Designing an antibody against a putative pyridoxamine 5'-phosphate oxidase domain

How can an antibody grip a surface where charged side chains lie among hydrophobic ones? Covering the hydrophobic groups is generally favorable, but any polar group buried alongside them needs a partner to replace the water it loses. That is the problem posed by this site, a stretch of strand and loop flanked by helices, on an Actinomycetota protein containing a putative pyridoxamine 5'-phosphate oxidase domain.

The target sequence is: MLVTTDPGPHAIPVSWPVRAGDRQILLSLKFDRGSLARLRERPQVALLILGGGNVALCARGTARVIAEQMPDAADYVAVRIDVEAIDDHRQSAFAVAGGIQRTVLDPAELHALEGRVNTLRAWADGQN

The starting antibody variable domains are: VH: QVQLVQSGAEVKKPGASVKVSCKAFGYTFEYPFVHWVRQAPGQGLEWVGWILYIFGHTNYAQKFQGRVTMTRDTSISTAYMELSRLRSDDTAVYYCARSINGRRDLAIWGQGTMVTVSS VL: DIQMTQSPSSVSASVGDRVTIACRASESVSKLLNWYQQRPGKAPQLLIYAASNLQSGVPSRFSGSGSGTDFTLTINSLQPEDFATYYCQQAKSGRRTFGGGTKLEIK

The predicted pose of the binder on its target:
């Protein structure tokens, strides 16, 4: 979940953030998302991650556009978050057993998402 | 604050190649695309292609496929456009341009490089 | 490729006039449409980005509107420095395309 701060707090789900080394997260947003306009005005953002294996954290940092369109997905913009702080939200009494599960309704859209993720992963590996 | 400075005018014969450079000056060369746009004398603007400066991905206009190569040297903040198998209708001013803040516009332009192709 | 058609190809106008220039795309470009001004002998300059956003330093007499396939650039109260050629350009596809241009001449 990506949180932006212009005008006030606003949150959107994001499908597949990609880790790039220790302090960077890459993601793609459709060119017309309100959160993209917001992070251009105020680049301070947060990314809440809940997932299986007891993953519960919030990455806070600065967002920058690193590609105004993705090479193989013209409707998508690539964003890098330079992580400044990680808030650990794991609890001793409860473990997060899983994230939000989704059913694939359109296999072509899943394939396209995987293509964008693969591009982001290749960029993450080349930067490291 | 970012300024794009291009290499000087070139005179070439048909069949030759030309390589135009575009050097960025300013505090930070951003990640966005570097675009190349040409304009023949008395004619309109024609988009040649872009290079995603940091990662090196390219996309060219269909009419230039196979004749244009865009490259960059990140160590000297410079992008290049090479056009091969020149012909007289390649005579034009060639501009480099880029956006501000990763937008899909051309907010910053180089001064242009005149390329003349004549026998 | 997305074709961009500008009209008119030229227009004559007087200082103080209101001028409207049209740009049509062969398919939807959403709001990803830019406008440029080019004065004789100069590099182009961005006026409007994303259909309606005024670039920093551009006078408020310039405005853009439209979405999808049909776009307009409007100049209110034309000034002497506005006599130039104007280009639209789509940025929706992986390959950009410019319109053919509109030359604005003094009457």
């Amino acid at each position: 979940m990506l949180v932006t701060t212009d005008p006030g707090p606003h949150a959107i789900p994001v499908s597949w953030p990609v880790r790039a080394g220790d302090r960077q997260i890459l993601l793609s947003l459709k060119f017309d998302r309100g959160s993209l306009a917001r992070l251009r005005e105020r680049p301070q953002v947060a990314l809440l991650i809940l997932g299986g294996g007891n993953v519960a954290l919030c990455a806070r940092g600065t967002a920058r556009v690193i590609a105004e369109q993705m090479p193989d997905a013209a409707d998508y913009v690539a964003v890098r978050i330079d992580v400044e702080a990680i808030d650990d939200h794991r609890q001793s009494a409860f473990a997060v057993a899983g994230g939000i599960q989704r059913t694939v309704l359109d296999p072509a859209e899943l394939h396209a998402l995987e293509g964008r993720v693969n591009t982001l992963r290749a960029w993450a590996d080349g930067q490291n | 604050q970012v300024q794009l400075v291009q290499s000087g005018a070139e005179v070439k014969k048909p069949g030759a190649s030309v390589k135009v450079s575009c050097k960025a000056f300013g505090y930070t060369f951003e990640y966005p695309f570097v675009h190349w746009v040409r304009q023949a004398p008395g004619q309109g603007l024609e988009w040649v292609g872009w290079i995603l400066y940091i990662f090196g991905h390219t996309n060219y206009a269909q009419k230039f496929q196979g004749r244009v190569t865009m490259t960059r040297d990140t160590s000297i903040s410079t992008a290049y456009m090479e056009l091969s198998r020149l012909r007289s209708d390649d005579t034009a001013v060639y501009y480099c341009a880029r956006s501000i803040n990763g937008r899909r516009d051309l907010a910053i332009w180089g001064q242009g490089t005149m390329v003349t192709v004549s026998s | 490729d997305i074709q961009m058609t500008q009209s008119p190809s030229s227009v004559s106008a007087s200082v103080g006039d209101r001028v409207t220039i049209a740009c049509r795309a062969s398919e939807s470009v959403s709001k990803l449409l830019n406008w440029y001004q080019q004065r004789p002998g100069k590099a182009p300059q961005l006026l409007i980005y994303a259909a309606s956003n005024l670039q920093s330093g551009v006078p408020s007499r310039f405005s853009g509107s439209g979405s999808g396939t049909d776009f307009t650039l409007t100049i209110n109260s034309l000034q002497p420095e506005d006599f130039a050629t104007y280009y639209c350009q789509q940025a929706k596809s992986g390959r950009r395309t410019f319109g053919g241009g509109t030359k604005l001449e003094i009457k």

Residues are numbered sequentially along each chain, without an antibody numbering scheme. However believable they seem, all structures and binding effects here are computed, and none is measured. Each variant is made from, and compared with, the best design so far, called the parent sequence.

1. What happens on mutating heavy-chain tyrosine 31 to valine and arginine 103 to glutamate, with light-chain leucine 32 to phenylalanine and arginine 96 to glutamate? Tyr31 packs against target Ile66 and Arg80, hydrogen bonding to the latter, while Arg103 grazes target Arg40 and Glu68. Leu32 touches target Phe31, and Arg96 makes a salt bridge to target Glu68 and a hydrogen bond to Gln69. Predicted affinity decreases sharply, and no reliable pose emerges. Two new carboxylates near Glu68 may be repelled, though no mutation is tested alone.

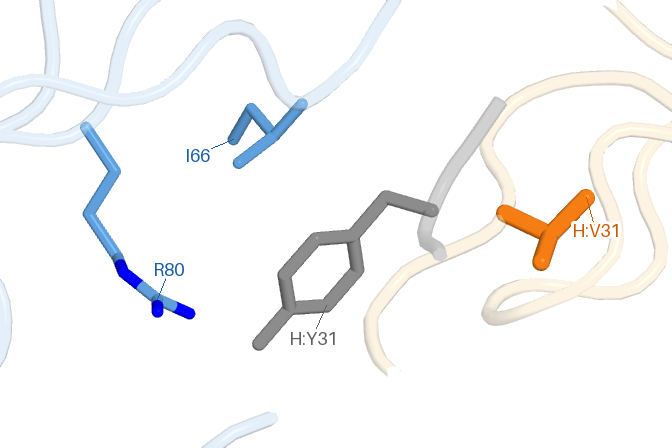
Heavy-chain tyrosine 31 (gray) to valine (orange) is overlaid on the parent's pose, with target Ile66 and Arg80 in blue. These views use one predicted model apiece and draw its polar contacts as dashes; the description keeps to bonds found in a majority of the models.

2. How does a variant fare with heavy-chain leucine 52 to isoleucine, phenylalanine 55 to histidine and arginine 104 to tyrosine, plus light-chain alanine 91 to arginine? Leu52 touches target Ala67 and Trp123, and Phe55 meets target Ile66, Trp123 and Gln127. Arg104 hydrogen bonds to the target backbone at Glu68 and Ala74, while Ala91 has no stable contact. The calculation strongly disfavors the combination and leaves its placement uncertain. Losing the arginine's backbone bonds is one possible cause among several.

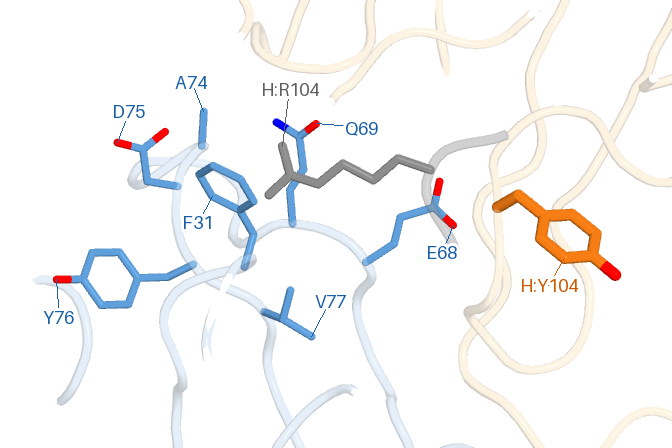
Heavy-chain arginine 104 to tyrosine is overlaid on the parent's pose near target Glu68, Gln69 and Ala74.

3. What about light-chain alanine 91 to leucine alone, at a position with no lasting target contact? This is predicted to weaken binding greatly, leaving no dependable pose. Target contacts do not explain it, but a larger side chain might disturb neighboring antibody loops.

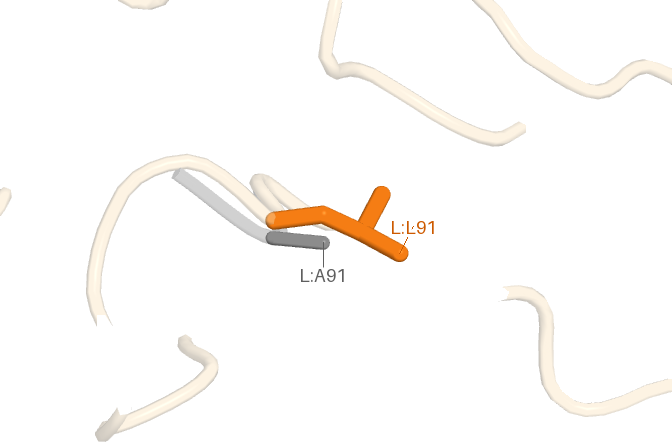
Light-chain alanine 91 to leucine is overlaid on the parent's pose, with no target residue close enough to draw.

4. What about heavy-chain isoleucine 54 to phenylalanine, also at a position with no lasting target contact? Predicted affinity increases, and this variant becomes the parent sequence. Phe54 finds no steady partner either. Meanwhile, heavy-chain Phe55 leaves target Ile66, and light-chain Arg96 loses its salt bridge to target Glu68, so the contacts do not account for the gain.

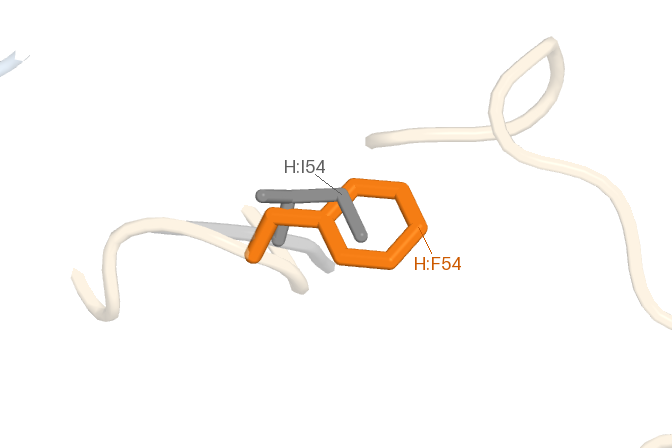
Heavy-chain isoleucine 54 to phenylalanine appears with no target residue close enough to draw.

5. What follows from heavy-chain phenylalanine 55 to isoleucine, asparagine 101 to tyrosine and glycine 102 to tyrosine, with light-chain serine 93 to leucine? Phe55 rests on target Trp123. Asn101 brushes target Arg40, to which the Gly102 backbone hydrogen bonds, and Ser93 skims target Gln69 and Ala74. The set is heavily disfavored by the calculation, with no trustworthy pose. Adjacent tyrosines may crowd the loop facing Arg40, although the other mutations could contribute.

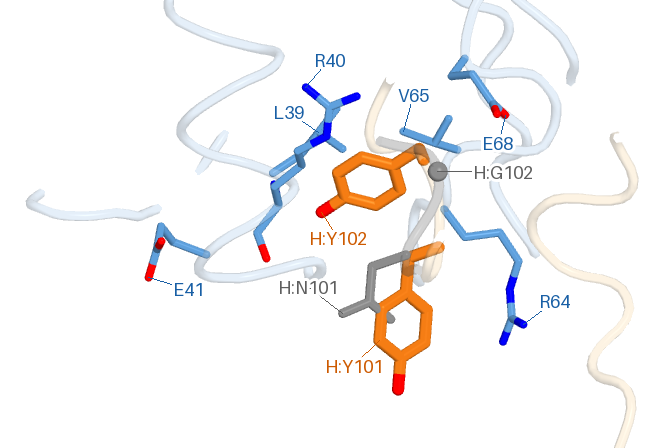
Heavy-chain asparagine 101 to tyrosine and glycine 102 to tyrosine are overlaid on the parent's pose near target Arg40, Arg64 and Glu68.

6. What does light-chain lysine 92 to alanine do? The lysine lies against target Phe31 and forms a salt bridge with target Asp75. A large decrease in predicted affinity follows, and the complex cannot be modelled confidently. Lysine probably suits this spot because it offers both a hydrocarbon stem for the ring and a positive tip for the carboxylate.

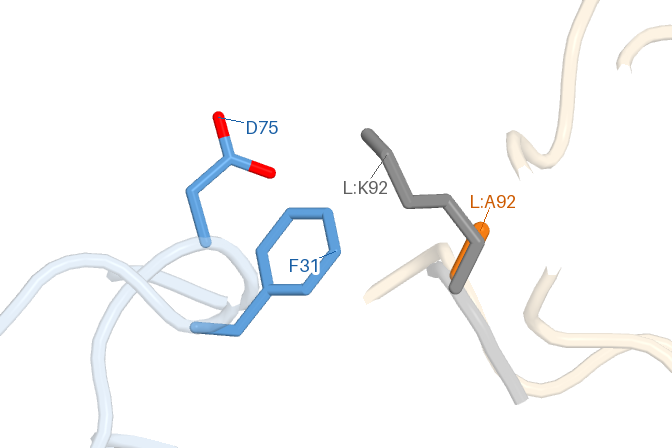
Light-chain lysine 92 to alanine is shown with target Phe31 and Asp75.

7. How is light-chain arginine 96 to lysine received? In the current parent sequence, the arginine hydrogen bonds to target Gln69. The mutation is predicted to weaken binding severely, and its pose is unresolved. Since the charge is unchanged, arginine's reach or its flat array of hydrogen bond donors seems to matter.

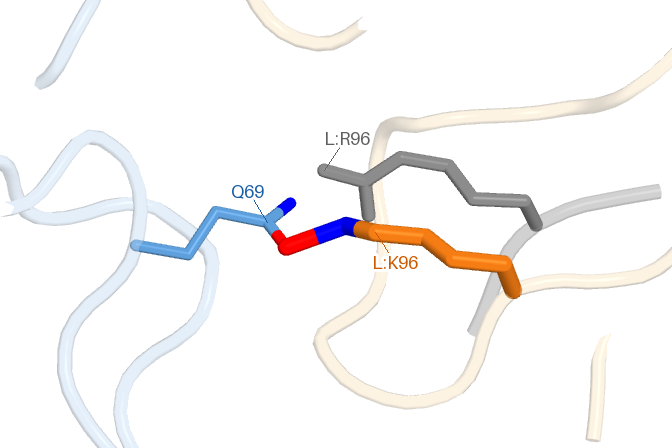
Light-chain arginine 96 to lysine is shown beside target Gln69.

8. What is the effect of heavy-chain glycine 102 to histidine, where the backbone hydrogen bonds to target Arg40? The calculation strongly disfavors it and settles on no reliable arrangement. The loop may need glycine's flexibility or small size, which would also fit the result with tyrosine here in variant 5.

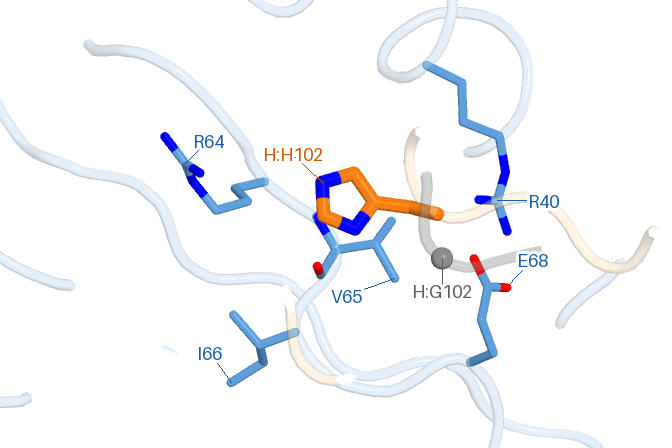
Heavy-chain glycine 102 to histidine is shown near target Arg40, Arg64 and Glu68.

9. What comes of heavy-chain tryptophan 50 to histidine and histidine 57 to tyrosine, with light-chain leucine 32 to valine and arginine 96 to serine? Trp50 and His57 touch target Pro71, and His57 also packs against and hydrogen bonds to target Trp123. Leu32 meets target Phe31, and Arg96 bonds to target Gln69. Predicted affinity decreases steeply, and new contacts cannot be assigned. Shorter side chains may fall short of their partners, but the individual effects are inseparable.

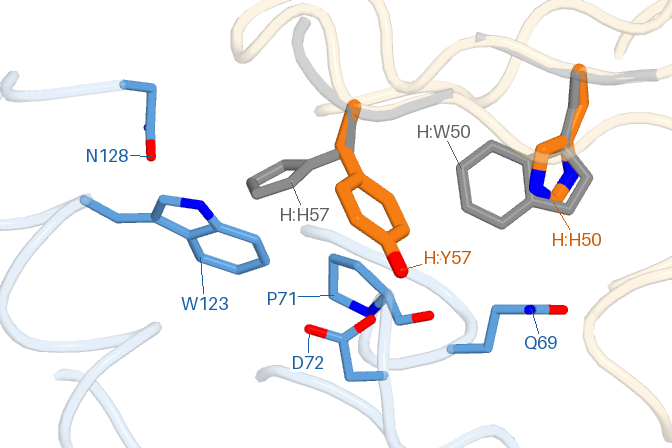
Heavy-chain tryptophan 50 to histidine and histidine 57 to tyrosine are overlaid on the parent's pose near target Gln69, Pro71 and Trp123.

10. What comes of heavy-chain tyrosine 31 to tryptophan, phenylalanine 33 to leucine and phenylalanine 55 to alanine, with light-chain glycine 94 to phenylalanine? Tyr31 now lacks a stable contact, Phe33 lies along target Ala67, Glu68 and Gln69, Phe55 touches target Trp123, and Gly94 grazes target Gln69 and Ala74. This variant is favored by the calculation, and all four mutations enter the parent sequence. Light-chain Phe94 spreads across target Gln69 and the loop from Pro71 to Ala74. In the heavy chain, Leu33 packs against target Glu68 and makes a backbone hydrogen bond to it, Ala55 still touches Trp123, and Trp31 has no steady partner. Heavy-chain Phe54 now reaches target Ile66 and Trp123, and the heavy-chain Asn101 backbone bonds to target Arg40. The new ring covering the loop is a plausible contributor, but the credit belongs to the set.

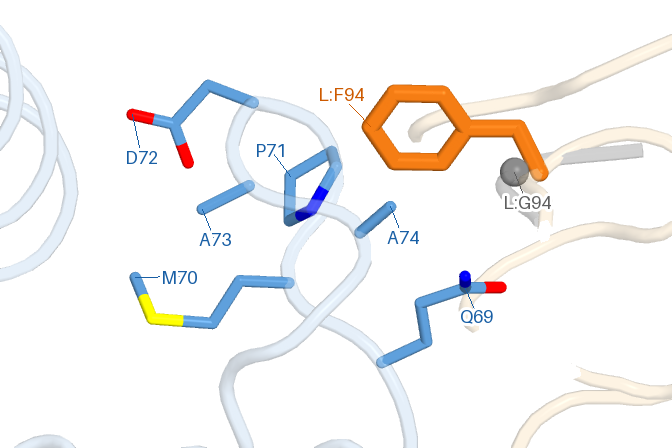
Light-chain glycine 94 to phenylalanine is shown with the target loop from Gln69 to Ala74.

11. How does heavy-chain leucine 33 to glutamate fare, given the leucine's packing and backbone bond with target Glu68? It is predicted to weaken binding greatly. Glu33 touches target Ala67 and Glu68 and bonds to the Glu68 backbone, but brings two negative charges together. Heavy-chain Arg104 loses its bond to that backbone, and light-chain Ser30 and Lys92 leave target Phe31. Repulsion and these losses probably outweigh the gains, which include a salt bridge from heavy-chain Glu30 to target Arg80.

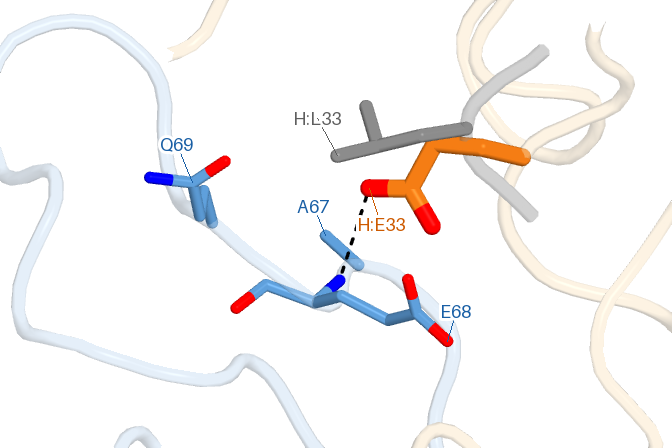
Heavy-chain leucine 33 to glutamate is shown with target Ala67, Glu68 and Gln69.

12. What happens with heavy-chain leucine 52 to tryptophan, where the leucine sits against target Ala67 and Trp123? Predicted affinity decreases markedly. Trp52 keeps both contacts and adds target Pro71, and heavy-chain Phe29 reaches target Arg64. However, heavy-chain Ala55 and His57 lose their hold on Trp123, including the histidine's hydrogen bond. The large ring apparently gains its contact at its neighbors' expense.

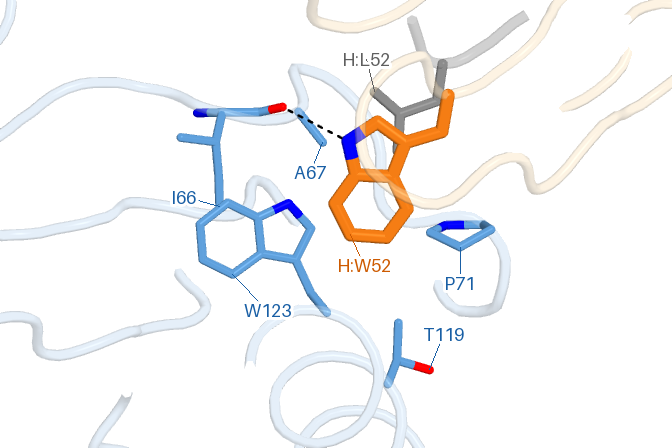
Heavy-chain leucine 52 to tryptophan is shown among target Ala67, Pro71 and Trp123.

13. What results from heavy-chain proline 32 to arginine, tryptophan 50 to serine and arginine 104 to tyrosine, with light-chain leucine 32 to valine? Pro32 touches target Glu68, Trp50 meets target Pro71, Arg104 bonds to the target loop's backbone, and Leu32 rests on target Phe31. The calculation strongly disfavors this variant and cannot place it with confidence. Several parts of the interface change together, so the cause stays open.

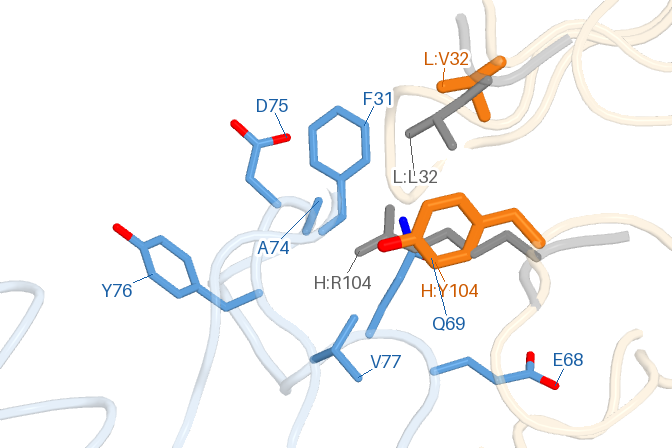
Heavy-chain arginine 104 to tyrosine and light-chain leucine 32 to valine are shown near target Phe31, Glu68 and Ala74.

14. What does heavy-chain arginine 104 to tyrosine do by itself? The arginine lies against target Glu68 and Gln69 and hydrogen bonds to the backbone of Glu68 and Ala74. This single mutation suffices for a large decrease in predicted affinity, with no dependable pose. Tyrosine's lone hydroxyl presumably cannot bridge backbone carbonyls as arginine can, which may also help explain variants 2 and 13.

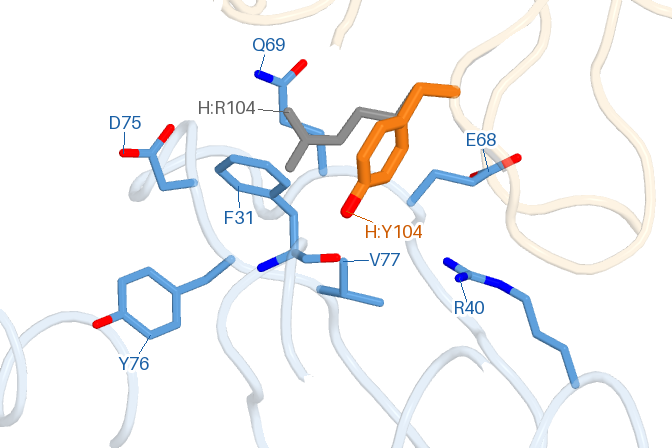
Heavy-chain arginine 104 to tyrosine is overlaid on the parent's pose near target Glu68, Gln69 and Asp75.

15. How does light-chain lysine 92 to histidine compare? The lysine touches target Phe31, pairs with target Asp75 and now makes a backbone hydrogen bond to target Gln69. The mutation is predicted to weaken binding. His92 keeps the Phe31 and Gln69 contacts, and heavy-chain Tyr27 gains a bond to target Arg64, but the Asp75 salt bridge becomes an ordinary hydrogen bond. Histidine is mostly neutral, so this result and the earlier alanine both suggest that the positive charge is useful.

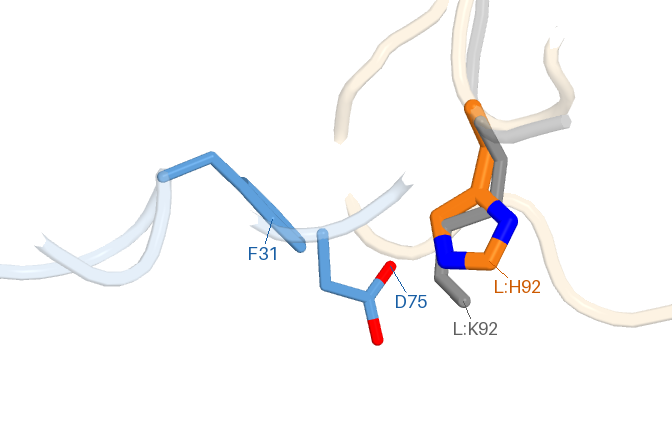
Light-chain lysine 92 to histidine is shown with target Phe31 and Asp75.

16. What follows from heavy-chain alanine 55 to glutamate and arginine 104 to asparagine, with light-chain alanine 91 to histidine and phenylalanine 94 to glutamine? Ala55 touches target Trp123, Arg104 and Phe94 engage the target loop between Glu68 and Ala74, and Ala91 has no regular partner. Predicted affinity decreases greatly, and the geometry is uncertain. Replacing Arg104 and enlarging Ala91 echo earlier losses, and removing the Phe94 ring may add to the cost.

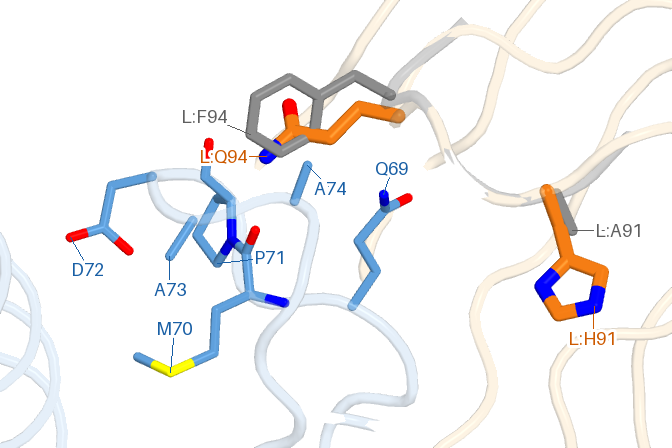
Light-chain phenylalanine 94 to glutamine and alanine 91 to histidine are overlaid on the parent's pose beside target Gln69 through Ala74.

17. What is the effect of heavy-chain proline 32 to glycine, where the proline touches target Glu68? The mutation is predicted to strengthen binding and is kept. Gly32 forms a hydrogen bond with target Ile66, backbone to backbone, and neighboring heavy-chain Trp31 now lies against target Arg64 and Arg80. Removing the proline ring frees the backbone and restores an amide hydrogen, which may let this loop settle against the target strand.

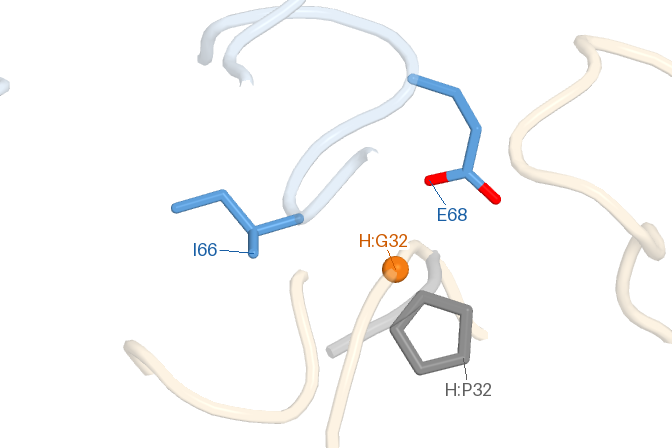
Heavy-chain proline 32 to glycine is shown with target Ile66 and Glu68.

Variant 17 is the best design overall, with a confidently modelled interface and a predicted affinity far above that of the start. It carries heavy-chain Trp31, Gly32, Leu33, Phe54 and Ala55, together with light-chain Phe94.

Its sequence is: VH: QVQLVQSGAEVKKPGASVKVSCKAFGYTFEWGLVHWVRQAPGQGLEWVGWILYFAGHTNYAQKFQGRVTMTRDTSISTAYMELSRLRSDDTAVYYCARSINGRRDLAIWGQGTMVTVSS VL: DIQMTQSPSSVSASVGDRVTIACRASESVSKLLNWYQQRPGKAPQLLIYAASNLQSGVPSRFSGSGSGTDFTLTINSLQPEDFATYYCQQAKSFRRTFGGGTKLEIK

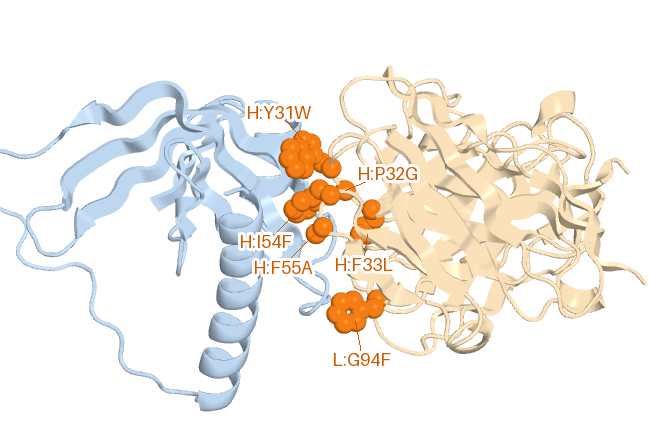
The whole final complex has the target in pale blue and the antibody in pale orange, with side chains that differ from the start as orange spheres.

Around the target loop from Glu68 to Asp75, the predictions favor specific positive side chains: heavy-chain Arg104 for the backbone, light-chain Arg96 for Gln69 and light-chain Lys92 for Asp75. They also favor glycine at heavy-chain positions 32 and 102, where the antibody backbone bonds to target Ile66 and Arg40, respectively.

Hydrophobic and aromatic contacts complete the favored interface, although their separate contributions are less certain. In the light chain, Phe94 covers the target loop and Leu32 meets target Phe31. In the heavy chain, Trp31 lies on target Arg64, Ile66 and Arg80, Trp50 meets target Pro71, and Leu52, Phe54, Ala55 and His57 gather around target Trp123. The predictions argue against negative charge beside target Glu68, against replacing those three positive residues, and against added bulk at heavy-chain positions 52 and 102 or light-chain position 91.